Scientist: The target is an Hpt domain protein from Rosistilla: MSELPKDDKPWIDRLGECTGNHHESMVAVAEGLVMELPDVSQRLRVAIAGGTPKEIERYGHTLKSCLKYVSSGDEVALAEEIERCGRESRVSDAVALYDQLQPTVQAWQDRVQQWLDRQ

The starting minibinder is: NNMTEEEFERAFKEIKEAIRIIKSVMDPDSLTPEAKRFLMGVAPRLIKAYGINPSPEEMEELKNIIN

This is the structural model for those sequences.
Amino acid sequence: MSELPKDDKPWIDRLGECTGNHHESMVAVAEGLVMELPDVSQRLRVAIAGGTPKEIERYGHTLKSCLKYVSSGDEVALAEEIERCGRESRVSDAVALYDQLQPTVQAWQDRVQQWLDRQ
Amino acid sequence: NNMTEEEFERAFKEIKEAIRIIKSVMDPDSLTPEAKRFLMGVAPRLIKAYGINPSPEEMEELKNIIN
Repeated sequence: MSELPKDDKPWIDRLGECTGNHHESMVAVAEGLVMELPDVSQRLRVAIAGGTPKEIERYGHTLKSCLKYVSSGDEVALAEEIERCGRESRVSDAVALYDQLQPTVQAWQDRVQQWLDRQ
Repeated sequence: NNMTEEEFERAFKEIKEAIRIIKSVMDPDSLTPEAKRFLMGVAPRLIKAYGINPSPEEMEELKNIIN
């Protein structure tokens, strides 16, 4: 899960589809992702550590939404399962799922930043 | 800067349409406050990129699209 494909074309095509294929819109969303992904991920970590199911559901949902701009794959499904853990008050299940997801979230932050640096 | 009223209106229309497309990727029926904040952060970035200065009423219009 933690290793992203080396080819940028698929995720850049996805970002384009999700923003109307205007370069300015792609850059605006990418900048938003670099800023928001670490914040939402940290809020989710705190919610899991504090055992607060409604916050787990809330931040899992938000993380899923943010990841949709770069992916339609496993990390989106994993964020959705974390959201479900919050909805169903399965806090202990969310711990392992978060540990699986966070390296991929970090990898997306880095990949998107690298692309932004070239714009 | 020689932006005409027509150029401004075109840019603002493009920004509104971009926000609608970007919002549609999320689940618009169950936006979390954080998702709304993300979308509200996108708007100033687009405004800066297009080089326009919307009025307070036009800014409220953008907020209404997000909410």

Colleague: All the structures and binding effects here are inferred by computation, not observed.

Scientist: Round one is I22M+V25I+Y50H. In the binder's first helix, I22 touches target T19, V29 and Y69, and V25 touches target C18, K68 and Y69. Its second-helix Y50 grazes target E24. Does this variant bind less well than the start?

Colleague: Yes, far less well in the prediction, so the start stays. Binder H50 meets target E24 and I25 keeps its partners, but M22 loses target T19, and binder I21 shifts from target T19 and G20 to C18. The first helix may fit less snugly, though no single edit can be blamed.

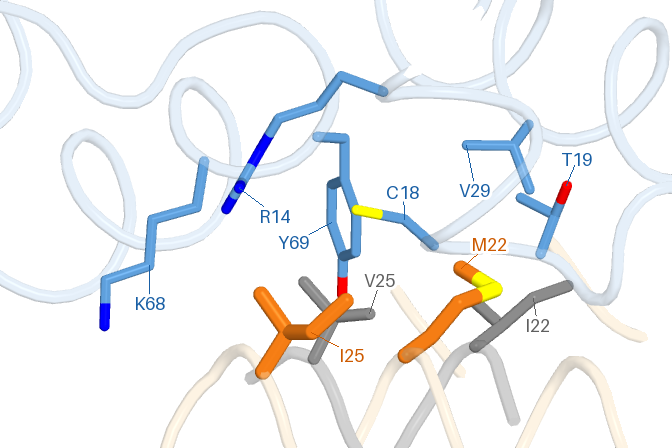
I22M+V25I near target C18, T19, V29, K68 and Y69, with old side chains gray, new ones orange and target residues blue. These views use one predicted model apiece and draw its polar contacts as dashes; the discussion ignores those that don't recur across predictions.

Scientist: R37Q changes a second-helix arginine that forms salt bridges with target E36 and D39, near target R43. Is it a stronger or weaker candidate?

Colleague: Weaker, as modelled. Q37 makes no lasting contact, and the binder sits differently. That acidic pair probably needs a positive partner.

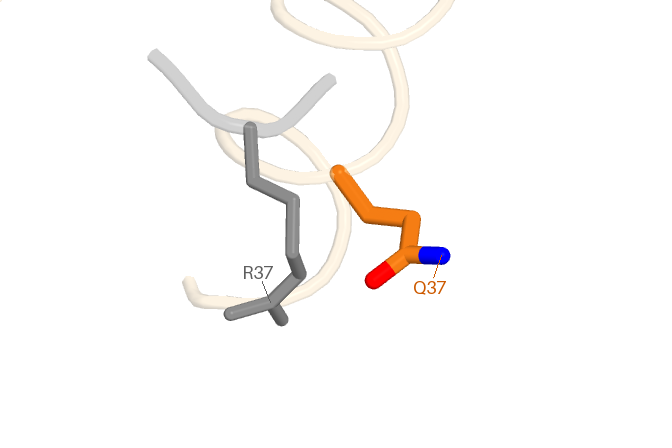
R37Q, with the old binder laid onto the new pose.

Scientist: Binder F38 nestles among target V29, G32, L33, E36 and Y69. After F38R, is binding more or less avid?

Colleague: Much less avid, by prediction, and no reliable bound arrangement emerges. This largely nonpolar patch likely suits a hydrophobic ring better than a charge that needs water.

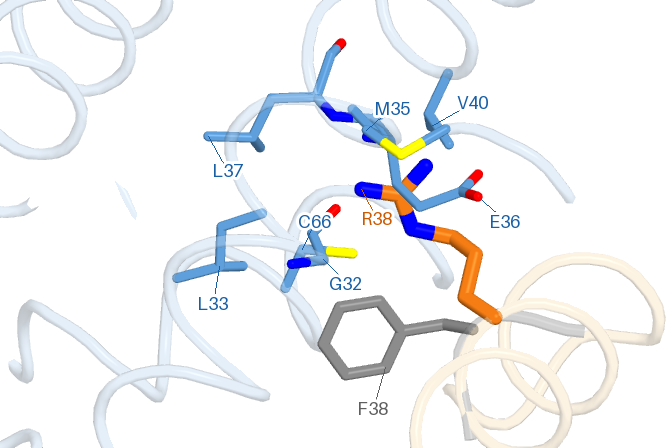
F38R laid onto the earlier pose, near target G32, L33 and E36.

Scientist: L39I+R45M+Y50I alters the second helix, where R45 touches target A28 and pairs with target E31, while L39 and Y50 skim target Y69 and E24, respectively. What is the impact?

Colleague: Strongly negative, the predictions say, with no dependable placement for the binder. Losing the salt bridge may matter, but the edits aren't separated.

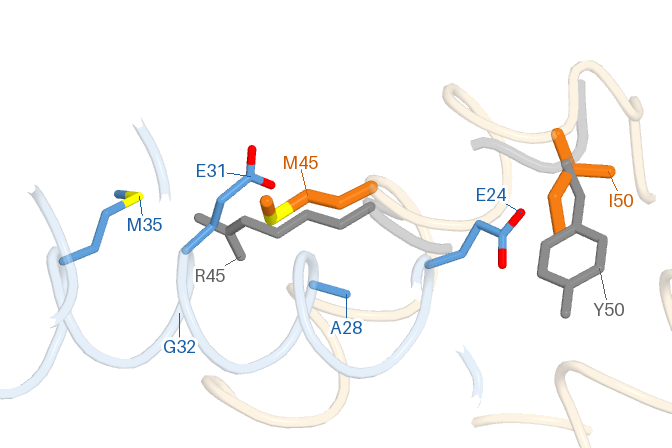
R45M+Y50I laid onto the earlier pose, near target E24, A28 and E31.

Scientist: Binder E34, early in that helix, forms a salt bridge with target R58 and touches target Y59 and T62. Does E34R bind less well?

Colleague: Yes, predicted binding is weaker. The binder repositions, and its R34 only brushes target M35. Repulsion from target R58 is a plausible cause.

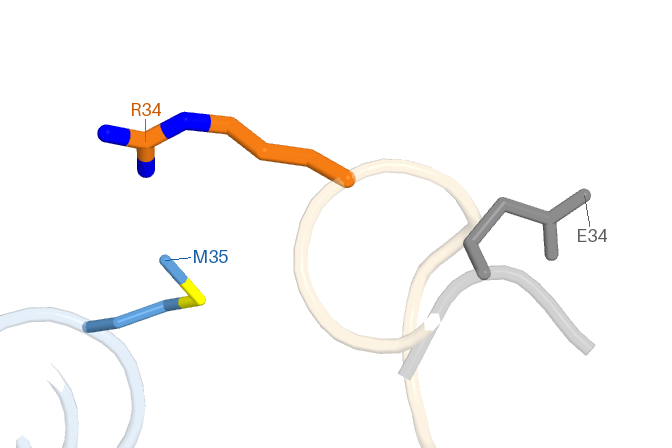
E34R near target M35, with the old binder laid onto the new pose.

Scientist: In the binder's loop, T32 rests against target H61 and hydrogen-bonds to target T62. Would T32S be stronger or weaker?

Colleague: Weaker, as computed, so the start remains the best design so far. The pose changes and S32 has no stable partner. Serine retains the hydroxyl, suggesting that threonine's methyl helps hold it in place.

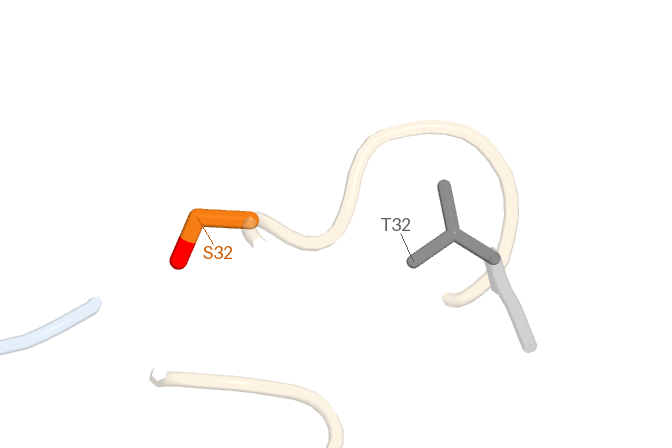
T32S, with the old binder laid onto the new pose.

Scientist: Next is N1S+A18Q+P56E. First-helix A18 grazes target S25, while the binder's terminal N1 and third-helix P56 have no steady partners. Is binding more or less avid?

Colleague: More avid, by prediction, and all three edits carry forward. Q18 hydrogen-bonds to target S25 and touches target H22, which also gains a hydrogen bond from binder Y50. Glutamine's polar reach may help, though its contribution isn't isolated.

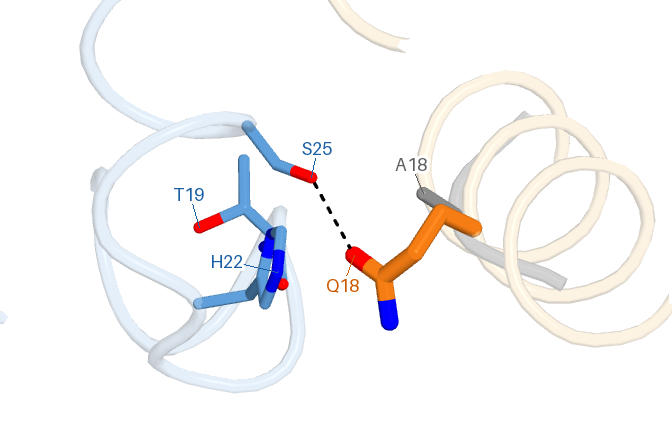
A18Q near target T19, H22 and S25.

Scientist: Second-helix A35 only just reaches target T62. How would you describe the impact of A35E?

Colleague: Positive, as modelled, so it is kept. E35 hydrogen-bonds to target H61 and S65 and lies against target T62. A hydrogen-bond acceptor probably suits this polar patch better than a methyl.

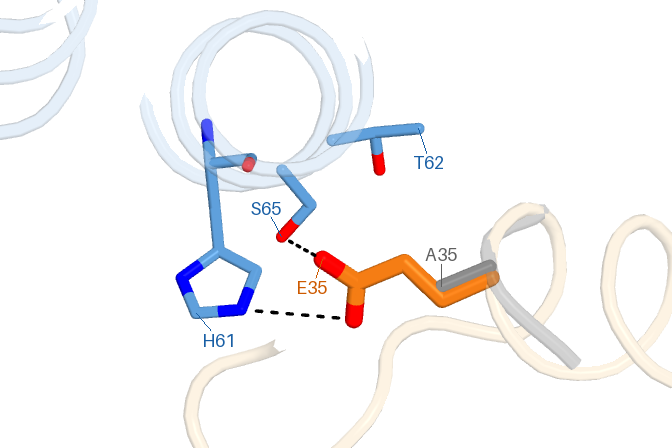
A35E near target H61, T62 and S65.

Scientist: Binder K63, in the third helix, doesn't engage the target. Does K63R bind less well than the best design so far?

Colleague: No, it is expected to bind about as well, and isn't adopted. R63 keeps the charge and likewise finds no partner.

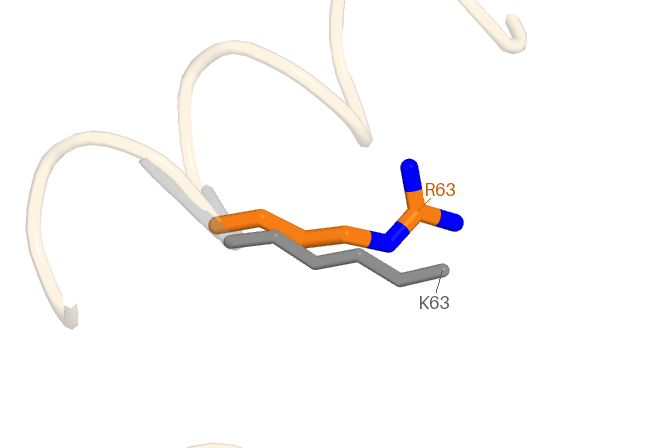
K63R on the binder.

Scientist: E14T replaces a first-helix glutamate with no lasting target contact. Stronger or weaker?

Colleague: Neither; it is predicted to be equivalent and is left out. T14 also stays off the interface, which probably explains that.

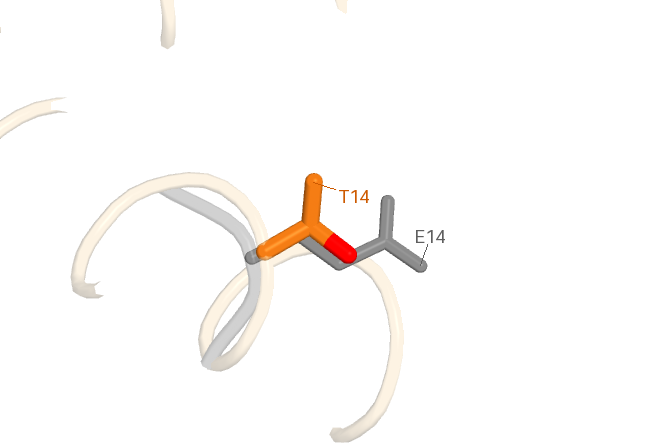
E14T on the binder.

Scientist: Binder Y50 now hydrogen-bonds to target H22, while third-helix E60 and L62 lack target partners. After Y50F+E60Q+L62I, is binding more or less avid?

Colleague: Apparently neither; computed binding looks unchanged, and nothing is kept. F50 still leans on target H22, so the hydroxyl seems dispensable.

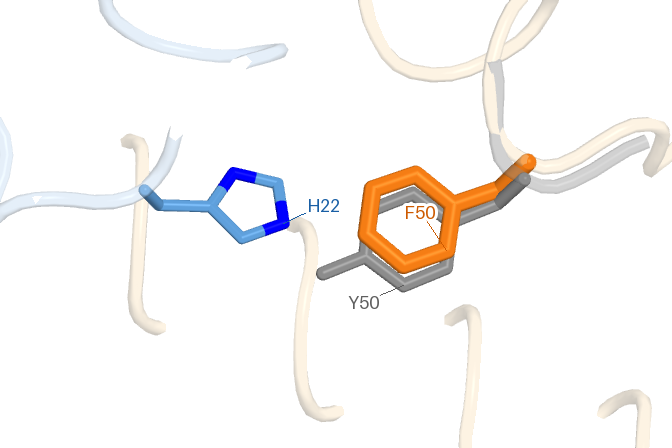
Y50F beside target H22.

Scientist: What is the impact of E5Q, at a first-helix position outside the interface?

Colleague: Negligible, by prediction, so binder E5 stays. Q5 makes no steady contact either, and the charge there seems unimportant.

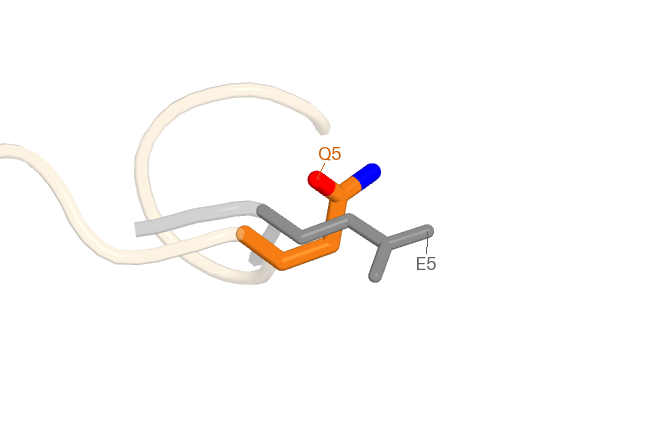
E5Q on the binder.

Scientist: E14T+E58D+L62I changes first- and third-helix residues that don't hold the target. Does it bind less well?

Colleague: No, just as well in the model, and it isn't adopted. The new side chains remain unengaged. Binder I21 and I22 pick up target G20 and T19, without evident benefit.

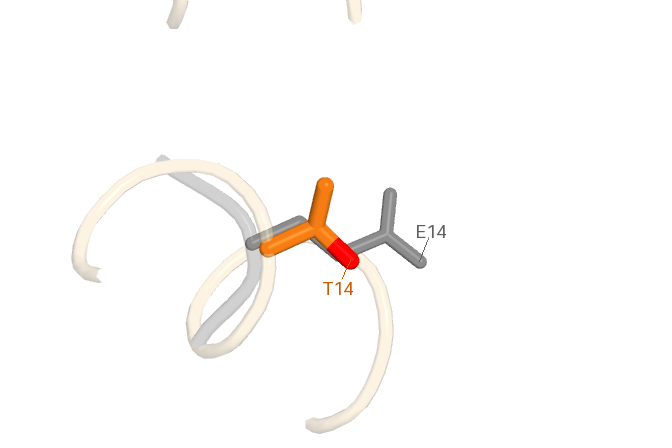
The E14T edit within E14T+E58D+L62I.

Scientist: Binder P44 sits in the second helix without a regular target contact. Would P44E be a stronger or weaker candidate?

Colleague: Stronger, the predictions suggest, and it joins the best design so far. E44 has no partner either, so its contacts don't explain the gain. Elsewhere, binder I22, M26 and L46 regain target T19, S65 and A28, while binder S30 and A49 lose contacts. Removing proline restores a backbone NH and may steady the helix.

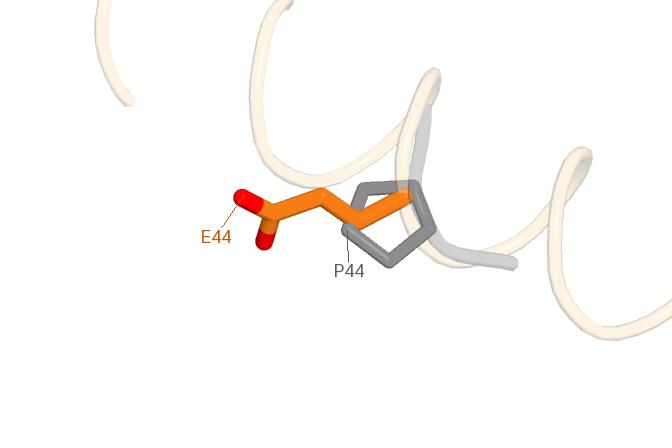
P44E on the binder.

Scientist: First-helix I21 touches target T19. After I21M, is binding more or less avid?

Colleague: Neither, as computed, so isoleucine stays. M21 spreads across target C18, T19 and G20, but methionine's flexibility may offset the wider contact.

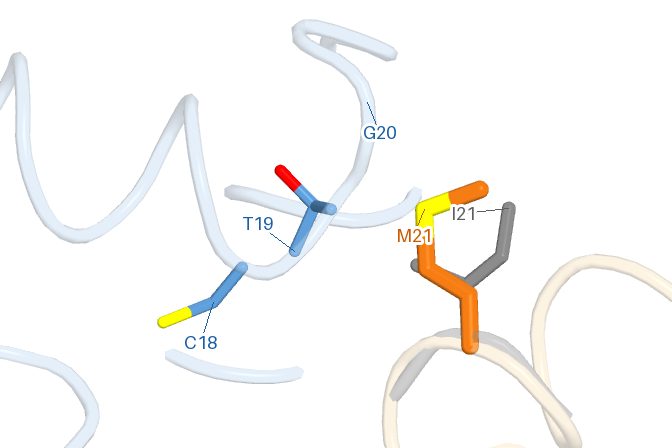
I21M near target C18, T19 and G20.

Scientist: Consider D27W+F38Y+A49I. Binder loop residue D27 touches target H61, F38 fills the patch around target V29 and L33, and second-helix A49 skims target E24. What is the impact?

Colleague: Strongly negative, by prediction, so all are dropped. W27 moves to target Y69, Y38 hydrogen-bonds to the target backbone at V29 and L33, and I49 meets target E24 and V27. Binder I22 loses target V29 and its backbone hydrogen bond to target Y69. Added bulk may dislodge the first helix, but the responsible edit is unclear.

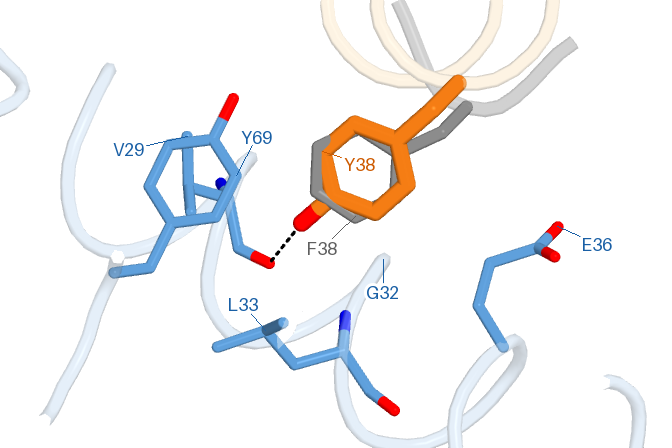
F38Y among target V29, G32, L33, E36 and Y69.

Scientist: Binder E35 hydrogen-bonds to target H61 and S65. Does E35S bind less well?

Colleague: No, about as well in the model, though glutamate stays. S35 merely brushes target T62 and S65, while binder S30 regains a backbone hydrogen bond to target H61, perhaps compensating. Glutamate's own bonds seem inessential in this design.

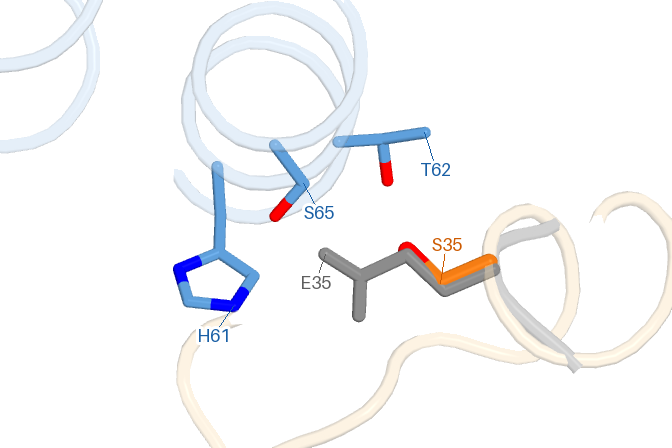
E35S near target H61, T62 and S65.

Scientist: And E35R, replacing that same hydrogen-bonding glutamate: stronger or weaker?

Colleague: Far weaker, as predicted, so it is discarded. The binder adopts another pose, with its R35 touching target M35 and forming salt bridges with target E36 and D39. The original site apparently accommodates small or acidic residues, but not a long positive one.

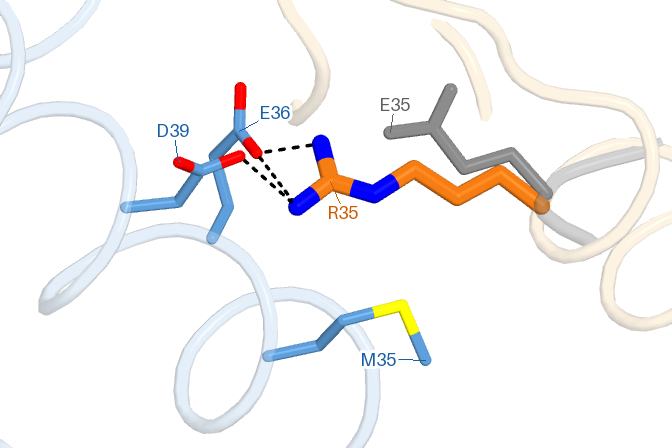
E35R near target M35, E36 and D39, with the old binder laid onto the new pose.

Scientist: Binder P33 begins the second helix, against target R58. After P33V, is binding more or less avid?

Colleague: Apparently neither; predicted binding is unchanged, and proline stays. V33 scarcely reaches target R58, so that contact probably contributes little.

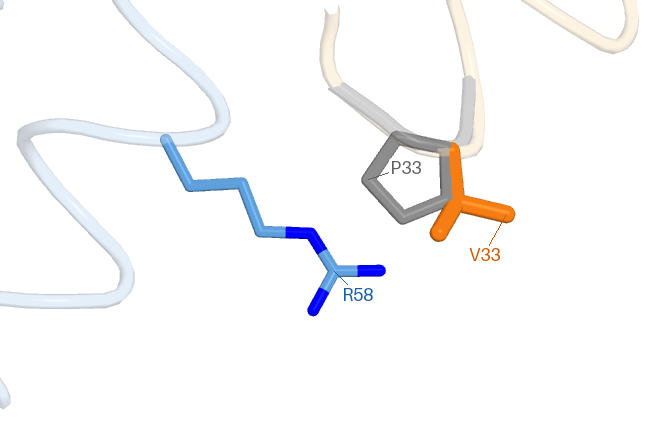
P33V beside target R58.

Scientist: Which design is best overall?

Colleague: The one carrying N1S+A18Q+A35E+P44E+P56E, predicted to bind far better than the start, with a confidently modelled interface: SNMTEEEFERAFKEIKEQIRIIKSVMDPDSLTPEEKRFLMGVAERLIKAYGINPSEEEMEELKNIIN

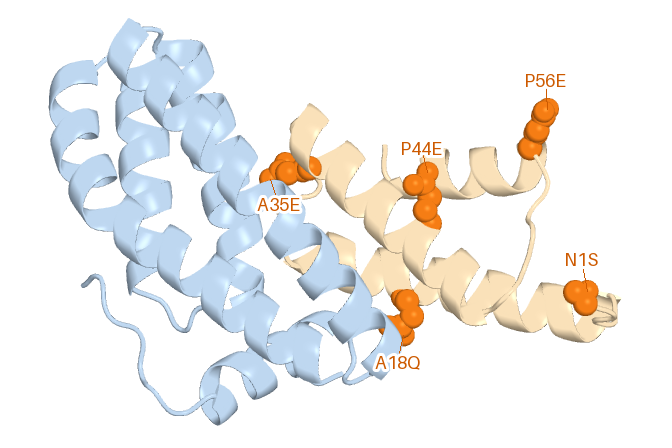
The final complex, with the target pale blue, the binder pale orange and side chains changed from the start as orange spheres.

Scientist: What does this target want from a binder?

Colleague: The predictions favor a hydrophobic ring at binder position 38, against target V29, L33 and Y69, surrounded by matched charges: binder R37 for target E36 and D39, binder E34 for target R58, and possibly binder R45 for target E31. They also favor threonine at binder position 32, and glutamate or serine at 35, facing target H61, T62 and S65.

Glutamate is preferred to proline at binder position 44. Glutamine at 18, isoleucine at 22 and valine at 25 look suitable, though that evidence comes from combined edits. The predictions argue against arginine at binder positions 34, 35 or 38, neutralizing 37 or trimming 32. Conservative edits away from the interface offer little, and extra contacts alone don't guarantee better predicted binding.